Nanobody mutations against a MerR family transcriptional regulator

The nanobody covered a largely helical surface of a MerR family transcriptional regulator from Chloroflexota, along with a neighboring loop and short strand. All structures and outcomes here were predicted by a model, and none came from experiment.

Target, possibly a single domain of the protein: MDQNPGQDEPCYVISVAAKSVELHPQTLRRYEEIGLIKPARASGRRLYSPRDLECLRKINRLVNDLGVNLAGVEVILNMSERMEYLQEEMDRMQAEFEAEIERLRRELERS

Starting nanobody (VHH): DVQLQASGGGSVQAGGSLRLSCVASQNIFSRGASGWYRQVPGSQRERVALIYEDDIKYAGSVEGRFTISRDNAKNSIYLQMNNLKPEDSAVYYCRARWLGEYWGQGTQVTVSS

Co-folded model of the target and the binder:
Amino acid sequence: MDQNPGQDEPCYVISVAAKSVELHPQTLRRYEEIGLIKPARASGRRLYSPRDLECLRKINRLVNDLGVNLAGVEVILNMSERMEYLQEEMDRMQAEFEAEIERLRRELERS
Amino acid sequence: DVQLQASGGGSVQAGGSLRLSCVASQNIFSRGASGWYRQVPGSQRERVALIYEDDIKYAGSVEGRFTISRDNAKNSIYLQMNNLKPEDSAVYYCRARWLGEYWGQGTQVTVSS
């Protein structure tokens, strides 16, 4: 039975990571060089986390399936982070609104 | 992988001040949302402050007393905590988000009456 590492646990050497995401190891080094990923280092070796692999799969889809150049990949990744930020803020606002509605219901029940 | 190192915690009397620092092993705080969270044992981790581009948010319980700031040249974010109260006692964690989520190891803040 294989272990399921945590999402941020660095546990895949470059050869395994590259094979898992169907890219050449040299491509992974290039993506690191330009800042699209940042694997951990242990004794000089690159170790990739499951989150790093997920990121690499997204990049691979954009480049190889959709024909996006690397400058475009960076823009898309920045937009994705902004969308995640906005979603988190919307979720917090929704929770606040639901809490306030419940408070007002309790006040009406007391009157 | 990005490593975050939080520091600056300690013990202070109520009404006192502390400044927390979080240093990243590389420039990440300019890329995505970053912030400070705190946790007391038995409770969920609570967001205290967040900075993302021009957007700064605070928990209502700390607004006006705490200030988050960022220094991209030093790969750091800070939390200036003024007028500390006993209910601010917690372990404080820094967080950075860029194509994933990174957490510091935490720094203990203890505020005594």
């Amino acid at each position: 039975m294989d272990q399921n590492p945590g999402q941020d646990e660095p546990c895949y050497v470059i050869s395994v990571a590259a094979k898992s995401v169907e890219l050449h190891p040299q491509t992974l080094r290039r993506y690191e060089e330009i800042g699209l990923i940042k694997p951990a280092r242990a004794s000089g070796r690159r170790l990739y986390s499951p989150r790093d692999l997920e990121c690499l799969r997204k990049i691979n889809r954009l480049v190889n399936d959709l024909g996006v150049n690397l400058a475009g990949v960076e823009v898309i990744l920045n937009m994705s982070e902004r969308m995640e930020y906005l979603q988190e803020e919307m979720d917090r606002m929704q929770a606040e609104f639901e809490a306030e509605i419940e408070r007002l219901r309790r006040e009406l029940e007391r009157s | 992988d990005v490593q975050l190192q939080a520091s600056g915690g300690g013990s202070v009397q109520a009404g006192g001040s502390l400044r927390l620092s979080c240093v990243a092993s590389q420039n990440i705080f300019s890329r995505g949302a970053s912030g400070w969270y705190r946790q007391v044992p038995g409770s969920q981790r609570e967001r205290v402050a967040l900075i993302y581009e021009d957007d700064i948010k605070y928990a209502g319980s700390v607004e006006g007393r705490f200030t988050i700031s960022r220094d991209n040249a030093k790969n750091s974010i800070y939390l200036q905590m003024n007028n500390l109260k006993p209910e601010d006692s917690a372990v404080y964690y820094c967080r950075a988000r860029w194509l994933g989520e990174y957490w510091g190891q935490g720094t203990q803040v203890t505020v005594s009456s």

Numbering ran sequentially along each chain, with no antibody scheme. Each candidate was made from and compared with the reference, the best design up to that point, beginning with the starting nanobody.

The first candidate carried W98N and G100Q in CDR3, and predicted binding was much weaker. Binder W98 had rested against target L77, N78 and E81, while G100 only grazed target R51 and E81. The model could not place the mutant reliably. Asparagine offers far less surface than tryptophan, although replacing the flexible glycine may also have mattered.

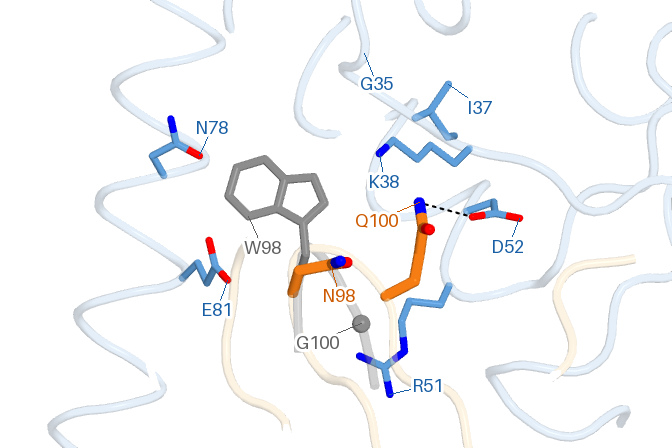
W98N and G100Q near target K38, R51, N78 and E81, with old side chains gray, new ones orange and target residues blue. Dashes in these pictures mark polar contacts in a single prediction; the description keeps to bonds found in a majority of the models.

Y52W in CDR2 with R95N in CDR3 scored far below the reference. Binder Y52 had lain against target R82 and Y85 and hydrogen-bonded to the R82 backbone, and binder R95 had formed a salt bridge with target E88. No dependable pose emerged, perhaps because the larger ring fitted poorly or because neutral asparagine could not pair charges.

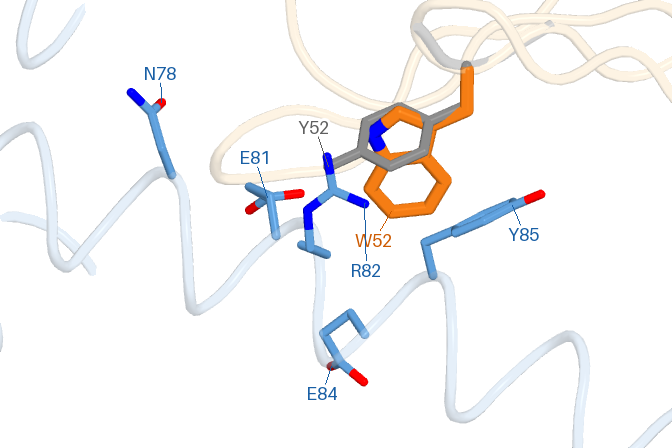
Y52W, overlaid on the reference pose, near target E81, R82 and Y85.

The combination of R31Y (CDR1), L50M and Y52N (CDR2) and R97K (CDR3) was computed to be highly unfavorable. Binder R31 had made a salt bridge with target E74, R97 had done so with target E81 and E88, and L50 and Y52 had both leaned on target Y85. With the new binding mode unresolved, lost charge pairing could not be separated from lost packing.

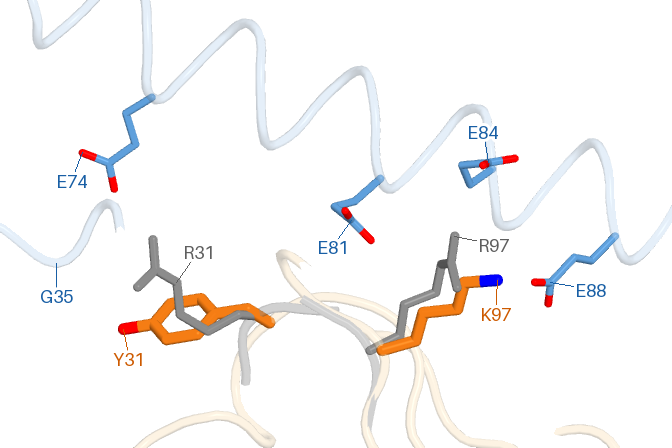
R31Y and R97K, overlaid on the reference pose, near target E74, E81 and E88.

A candidate with L50A, Y52I and D55H in CDR2 and G100V in CDR3 was expected to be a much weaker binder. All three CDR2 residues had touched target Y85, with D55 supplying a hydrogen bond. Its placement was uncertain, but a shorter side chain at 50 and no ring at 52 plausibly left that tyrosine poorly covered.

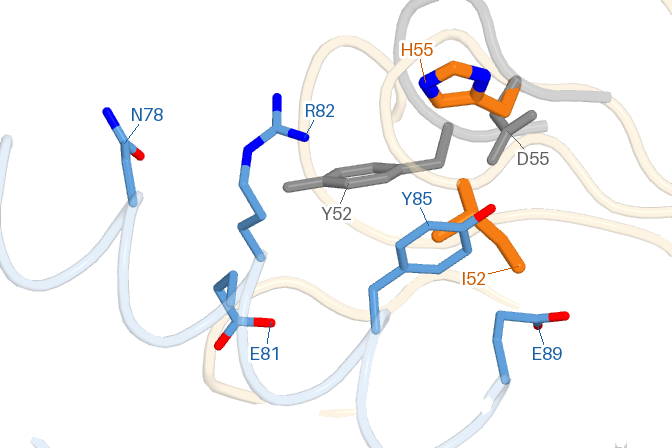
Y52I and D55H, overlaid on the reference pose, near target R82, Y85 and E89.

With A33F in CDR1 and W98S in CDR3, predicted binding was far weaker. Binder A33 had only brushed target Y85, so phenylalanine added bulk at the interface, while serine removed the ring lying on target L77, N78 and E81. Either could explain why no trustworthy complex appeared.

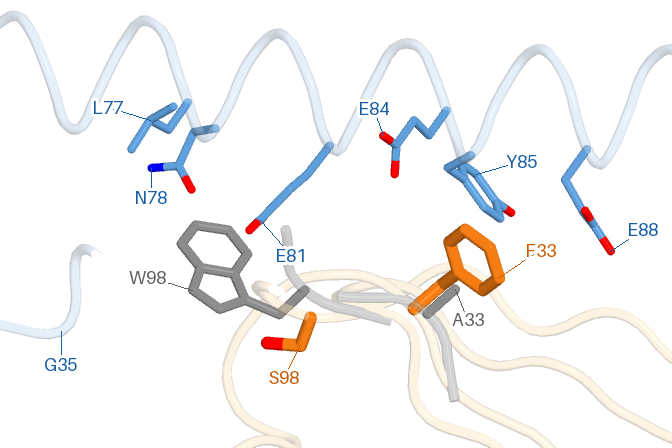
W98S and A33F near target L77, N78, E81 and Y85.

Q26R and R31Y in CDR1, Y52R in CDR2 and L99G in CDR3 together scored far below the reference. Binder Q26 had sat against target K38, and L99 against target C55 and L77. The model settled on no pose. Arginines introduced beside target K38 and R82 may have been repelled, and glycine had no side chain to pack.

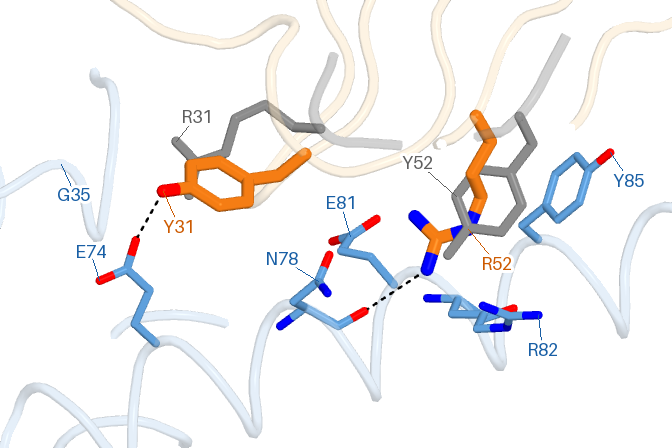
Y52R and R31Y, overlaid in one close-up, near target E74, R82 and Y85.

Next came Y52R, D55E and K57R in CDR2 with L99F in CDR3, a set computed to be very unfavorable. Binder K57 had made only glancing contact with target Y85 and E89. The new contacts could not be read with confidence, though arginine at 52 again put positive charge by target R82, and glutamate lengthened the binder's hydrogen-bond partner for Y85.

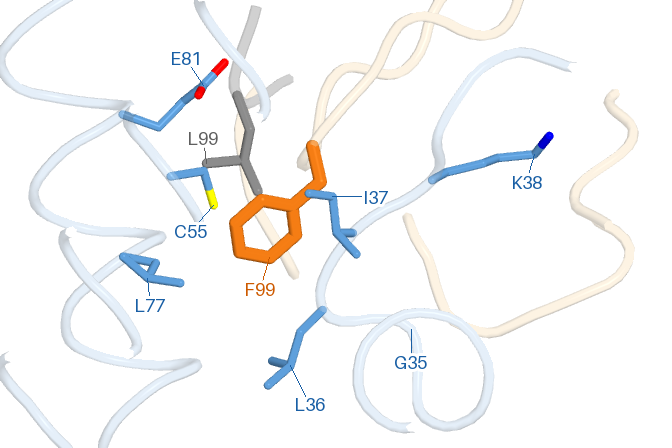
L99F near target L36, C55, L77 and E81.

For Y52F with L99F, predicted binding was weaker. Binder F52 still covered target R82 and Y85 but, lacking a hydroxyl, lost the bond to the R82 backbone. F99 stayed on target C55 and L77 and added a backbone bond to R51. Binder Q26 and R31 gained bonds to the target backbone, while D55 stopped packing against target Y85. The losses apparently outweighed the gains, though neither mutation was tested alone.

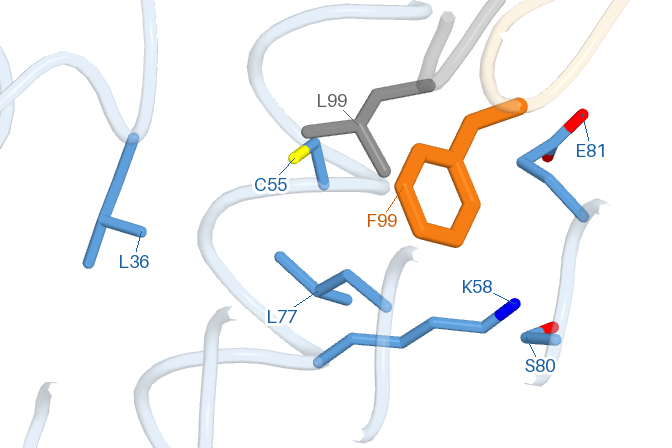
L99F near target C55, L77, S80 and E81.

N27E in CDR1 with R97H, L99H and E101Q in CDR3 was expected to give a stronger binder. The pose shifted, and binder H97 replaced arginine's salt bridges with hydrogen bonds to target E81 and E84. H99 left target C55 but stayed on L77 and bonded to its backbone. Q101 gained a backbone bond to target R51, while position 27 still had no steady partner. Elsewhere, binder R31 bonded to the target G35 backbone. Histidine combines a compact ring with hydrogen bonding, which may have suited this partly polar surface. All four mutations entered the reference, with the credit shared.

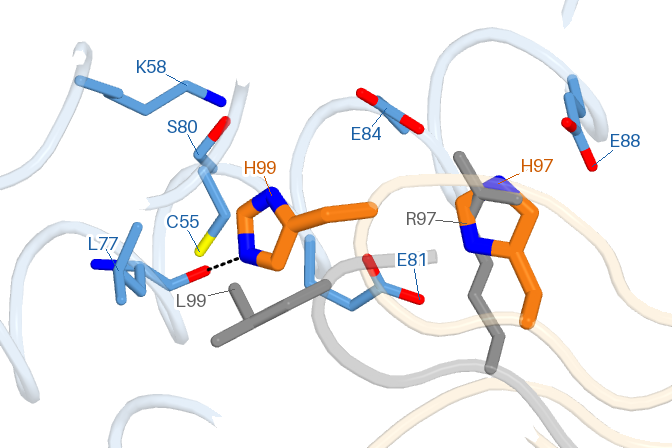
L99H and R97H near target L77, E81, E84 and E88.

D55S in CDR2 with H99Y in CDR3 scored far below this new reference. Binder D55 had hydrogen-bonded to target Y85, and H99 to the target L77 backbone. No reliable arrangement was found. Serine may have been too short for the first bond, or tyrosine the wrong shape for the second.

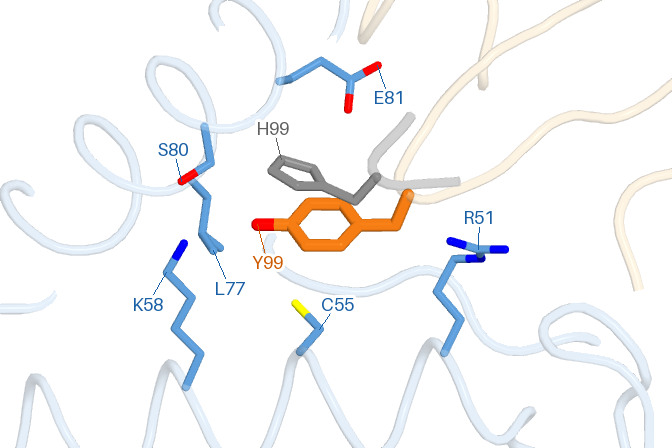
H99Y near target C55, L77, S80 and E81.

Predicted binding was much weaker with L50Y, E53Q and K57Y in CDR2 and H97K in CDR3. The set enlarged the binder residues lying on target Y85 and E89, neutralized binder E53's salt bridge with target R82, and replaced the histidine bonded to target E81 and E84. Without a credible pose, the cause stayed open.

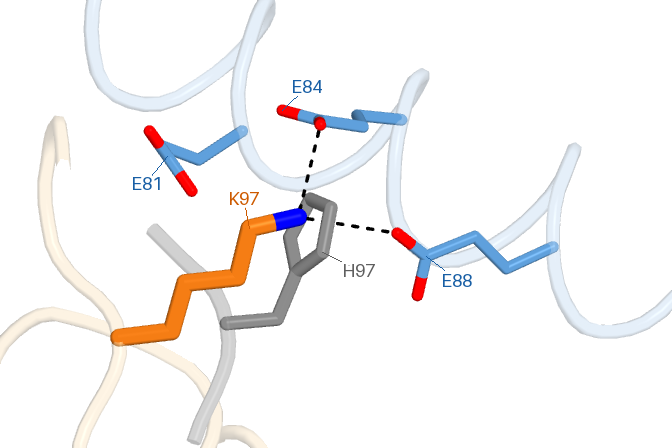
H97K near target E81, E84 and E88.

E27N, F29I and A33G in CDR1, together with H97R, were computed to be unfavorable. In a shifted pose, binder R97 formed salt bridges with target E81, E84 and E88, and binder R31 regained target E74. N27 only grazed target K38, I29 and G33 had no lasting contact, and binder Q26 came off K38. Extra salt bridges were evidently not enough, possibly because exposed charges gain little by trading water for a partner, or because CDR1 changed shape.

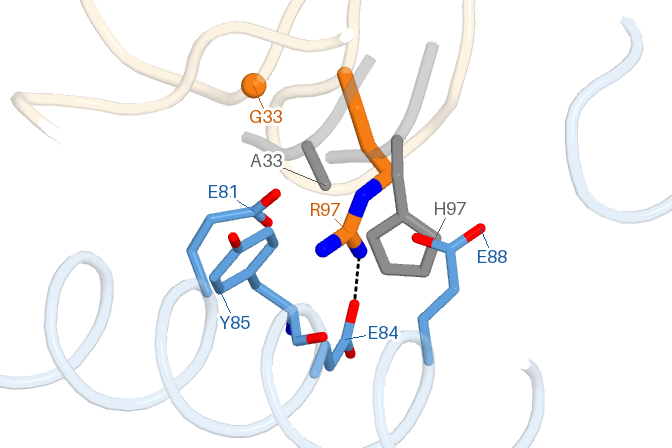
H97R and A33G near target E81, E84, Y85 and E88.

Q26R and A33M in CDR1 with W98T and H99M in CDR3 gave what was expected to be a far weaker binder. Both binder rings that had rested on target L77 were gone, and an arginine again occupied the position beside target K38. These were only possible causes, since the complex could not be modelled with confidence.

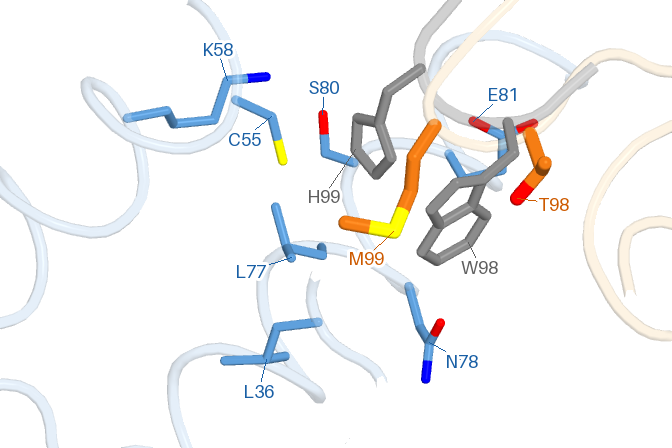
H99M and W98T, overlaid on the reference pose, near target L77, N78 and E81.

The pair L50F and H97S scored far below the reference, and its pose was undetermined. Phenylalanine may have crowded target Y85 where the binder's leucine had fitted, or serine may have fallen short of target E81 and E84.

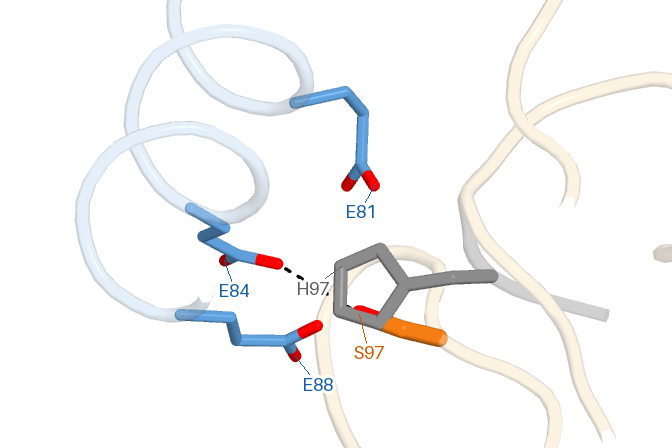
H97S near target E81, E84 and E88.

With R31P in CDR1 and Y102F in CDR3, predicted binding was stronger. Binder P31 gave up the bond to the target G35 backbone and only lightly touched K38 and N78. F102 settled against target K38, whereas the tyrosine had merely skimmed R51. As the pose shifted, binder Q3 met target A40, Q26 bonded to the P39 backbone, and E27 made a backbone bond with K38. Proline may have stiffened CDR1 while phenylalanine covered the lysine's hydrocarbon stem. Both mutations were carried into the reference.

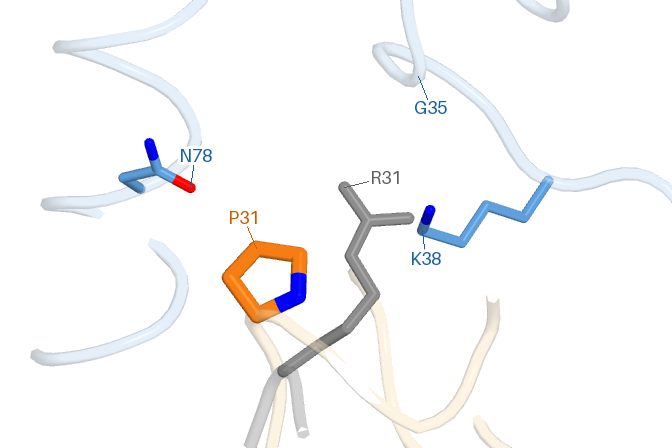
R31P near target G35, K38 and N78.

P31L, E53Q, W98F and G100Q, spanning all three CDRs, were computed to be strongly unfavorable. Binder W98 had bonded to the target L36 backbone and touched K38, L77, N78 and E81, but the smaller F98, with no ring NH, kept only K38. Q53 reduced the salt bridge with target R82 to a hydrogen bond, and L31 remained peripheral. Binder Q100 gained a bond to target R51, but H99 and Q101 lost backbone bonds to target L77 and D8. A loosened CDR3 was a likely contributor.

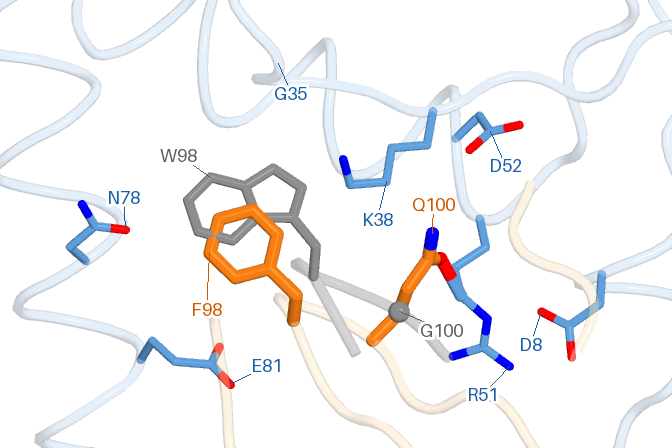
W98F and G100Q near target K38, R51, N78 and E81.

The best design overall carried N27E, R31P, R97H, L99H, E101Q and Y102F. Its predicted binding was much stronger than that of the start, with moderate confidence in the modelled interface.

Final nanobody: DVQLQASGGGSVQAGGSLRLSCVASQEIFSPGASGWYRQVPGSQRERVALIYEDDIKYAGSVEGRFTISRDNAKNSIYLQMNNLKPEDSAVYYCRAHWHGQFWGQGTQVTVSS

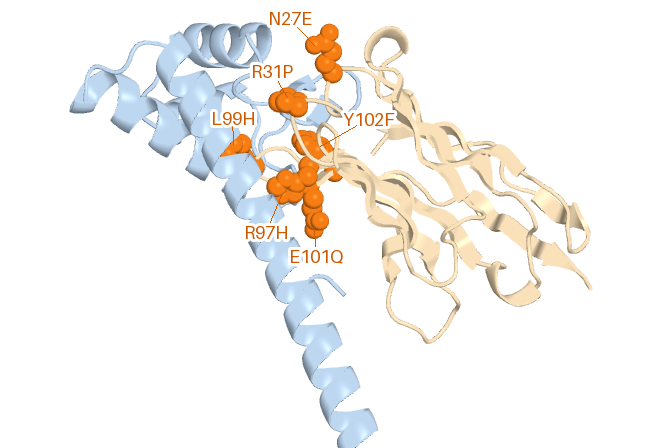
The whole final complex, with the target pale blue, the binder pale orange and side chains that differ from the start as orange spheres.

Because mutations always came in groups, the preferences at single positions remained inferences. In CDR3, the predictions favored tryptophan at binder 98, reaching from target L36 and K38 to L77, N78 and E81. They favored hydrogen-bonding histidines on either side, with 97 facing target E81 and E84 and 99 on C55, L77, S80 and E81. Around target Y85 they favored binder L50 and Y52 for packing and D55 for hydrogen bonding, with salt bridges from binder E53 to target R82, binder R95 to target E88 and framework R47 to target E89. At the target loop, they favored binder I28 and F102 against K38, proline at 31, backbone bonds to K38 and P39, and a neutral Q101 bonded to target D8. They argued against shrinking binder W98, replacing L50 or Y52, neutralizing E53, placing arginine beside target K38 or R82, and assuming that more salt bridges would make a better binder.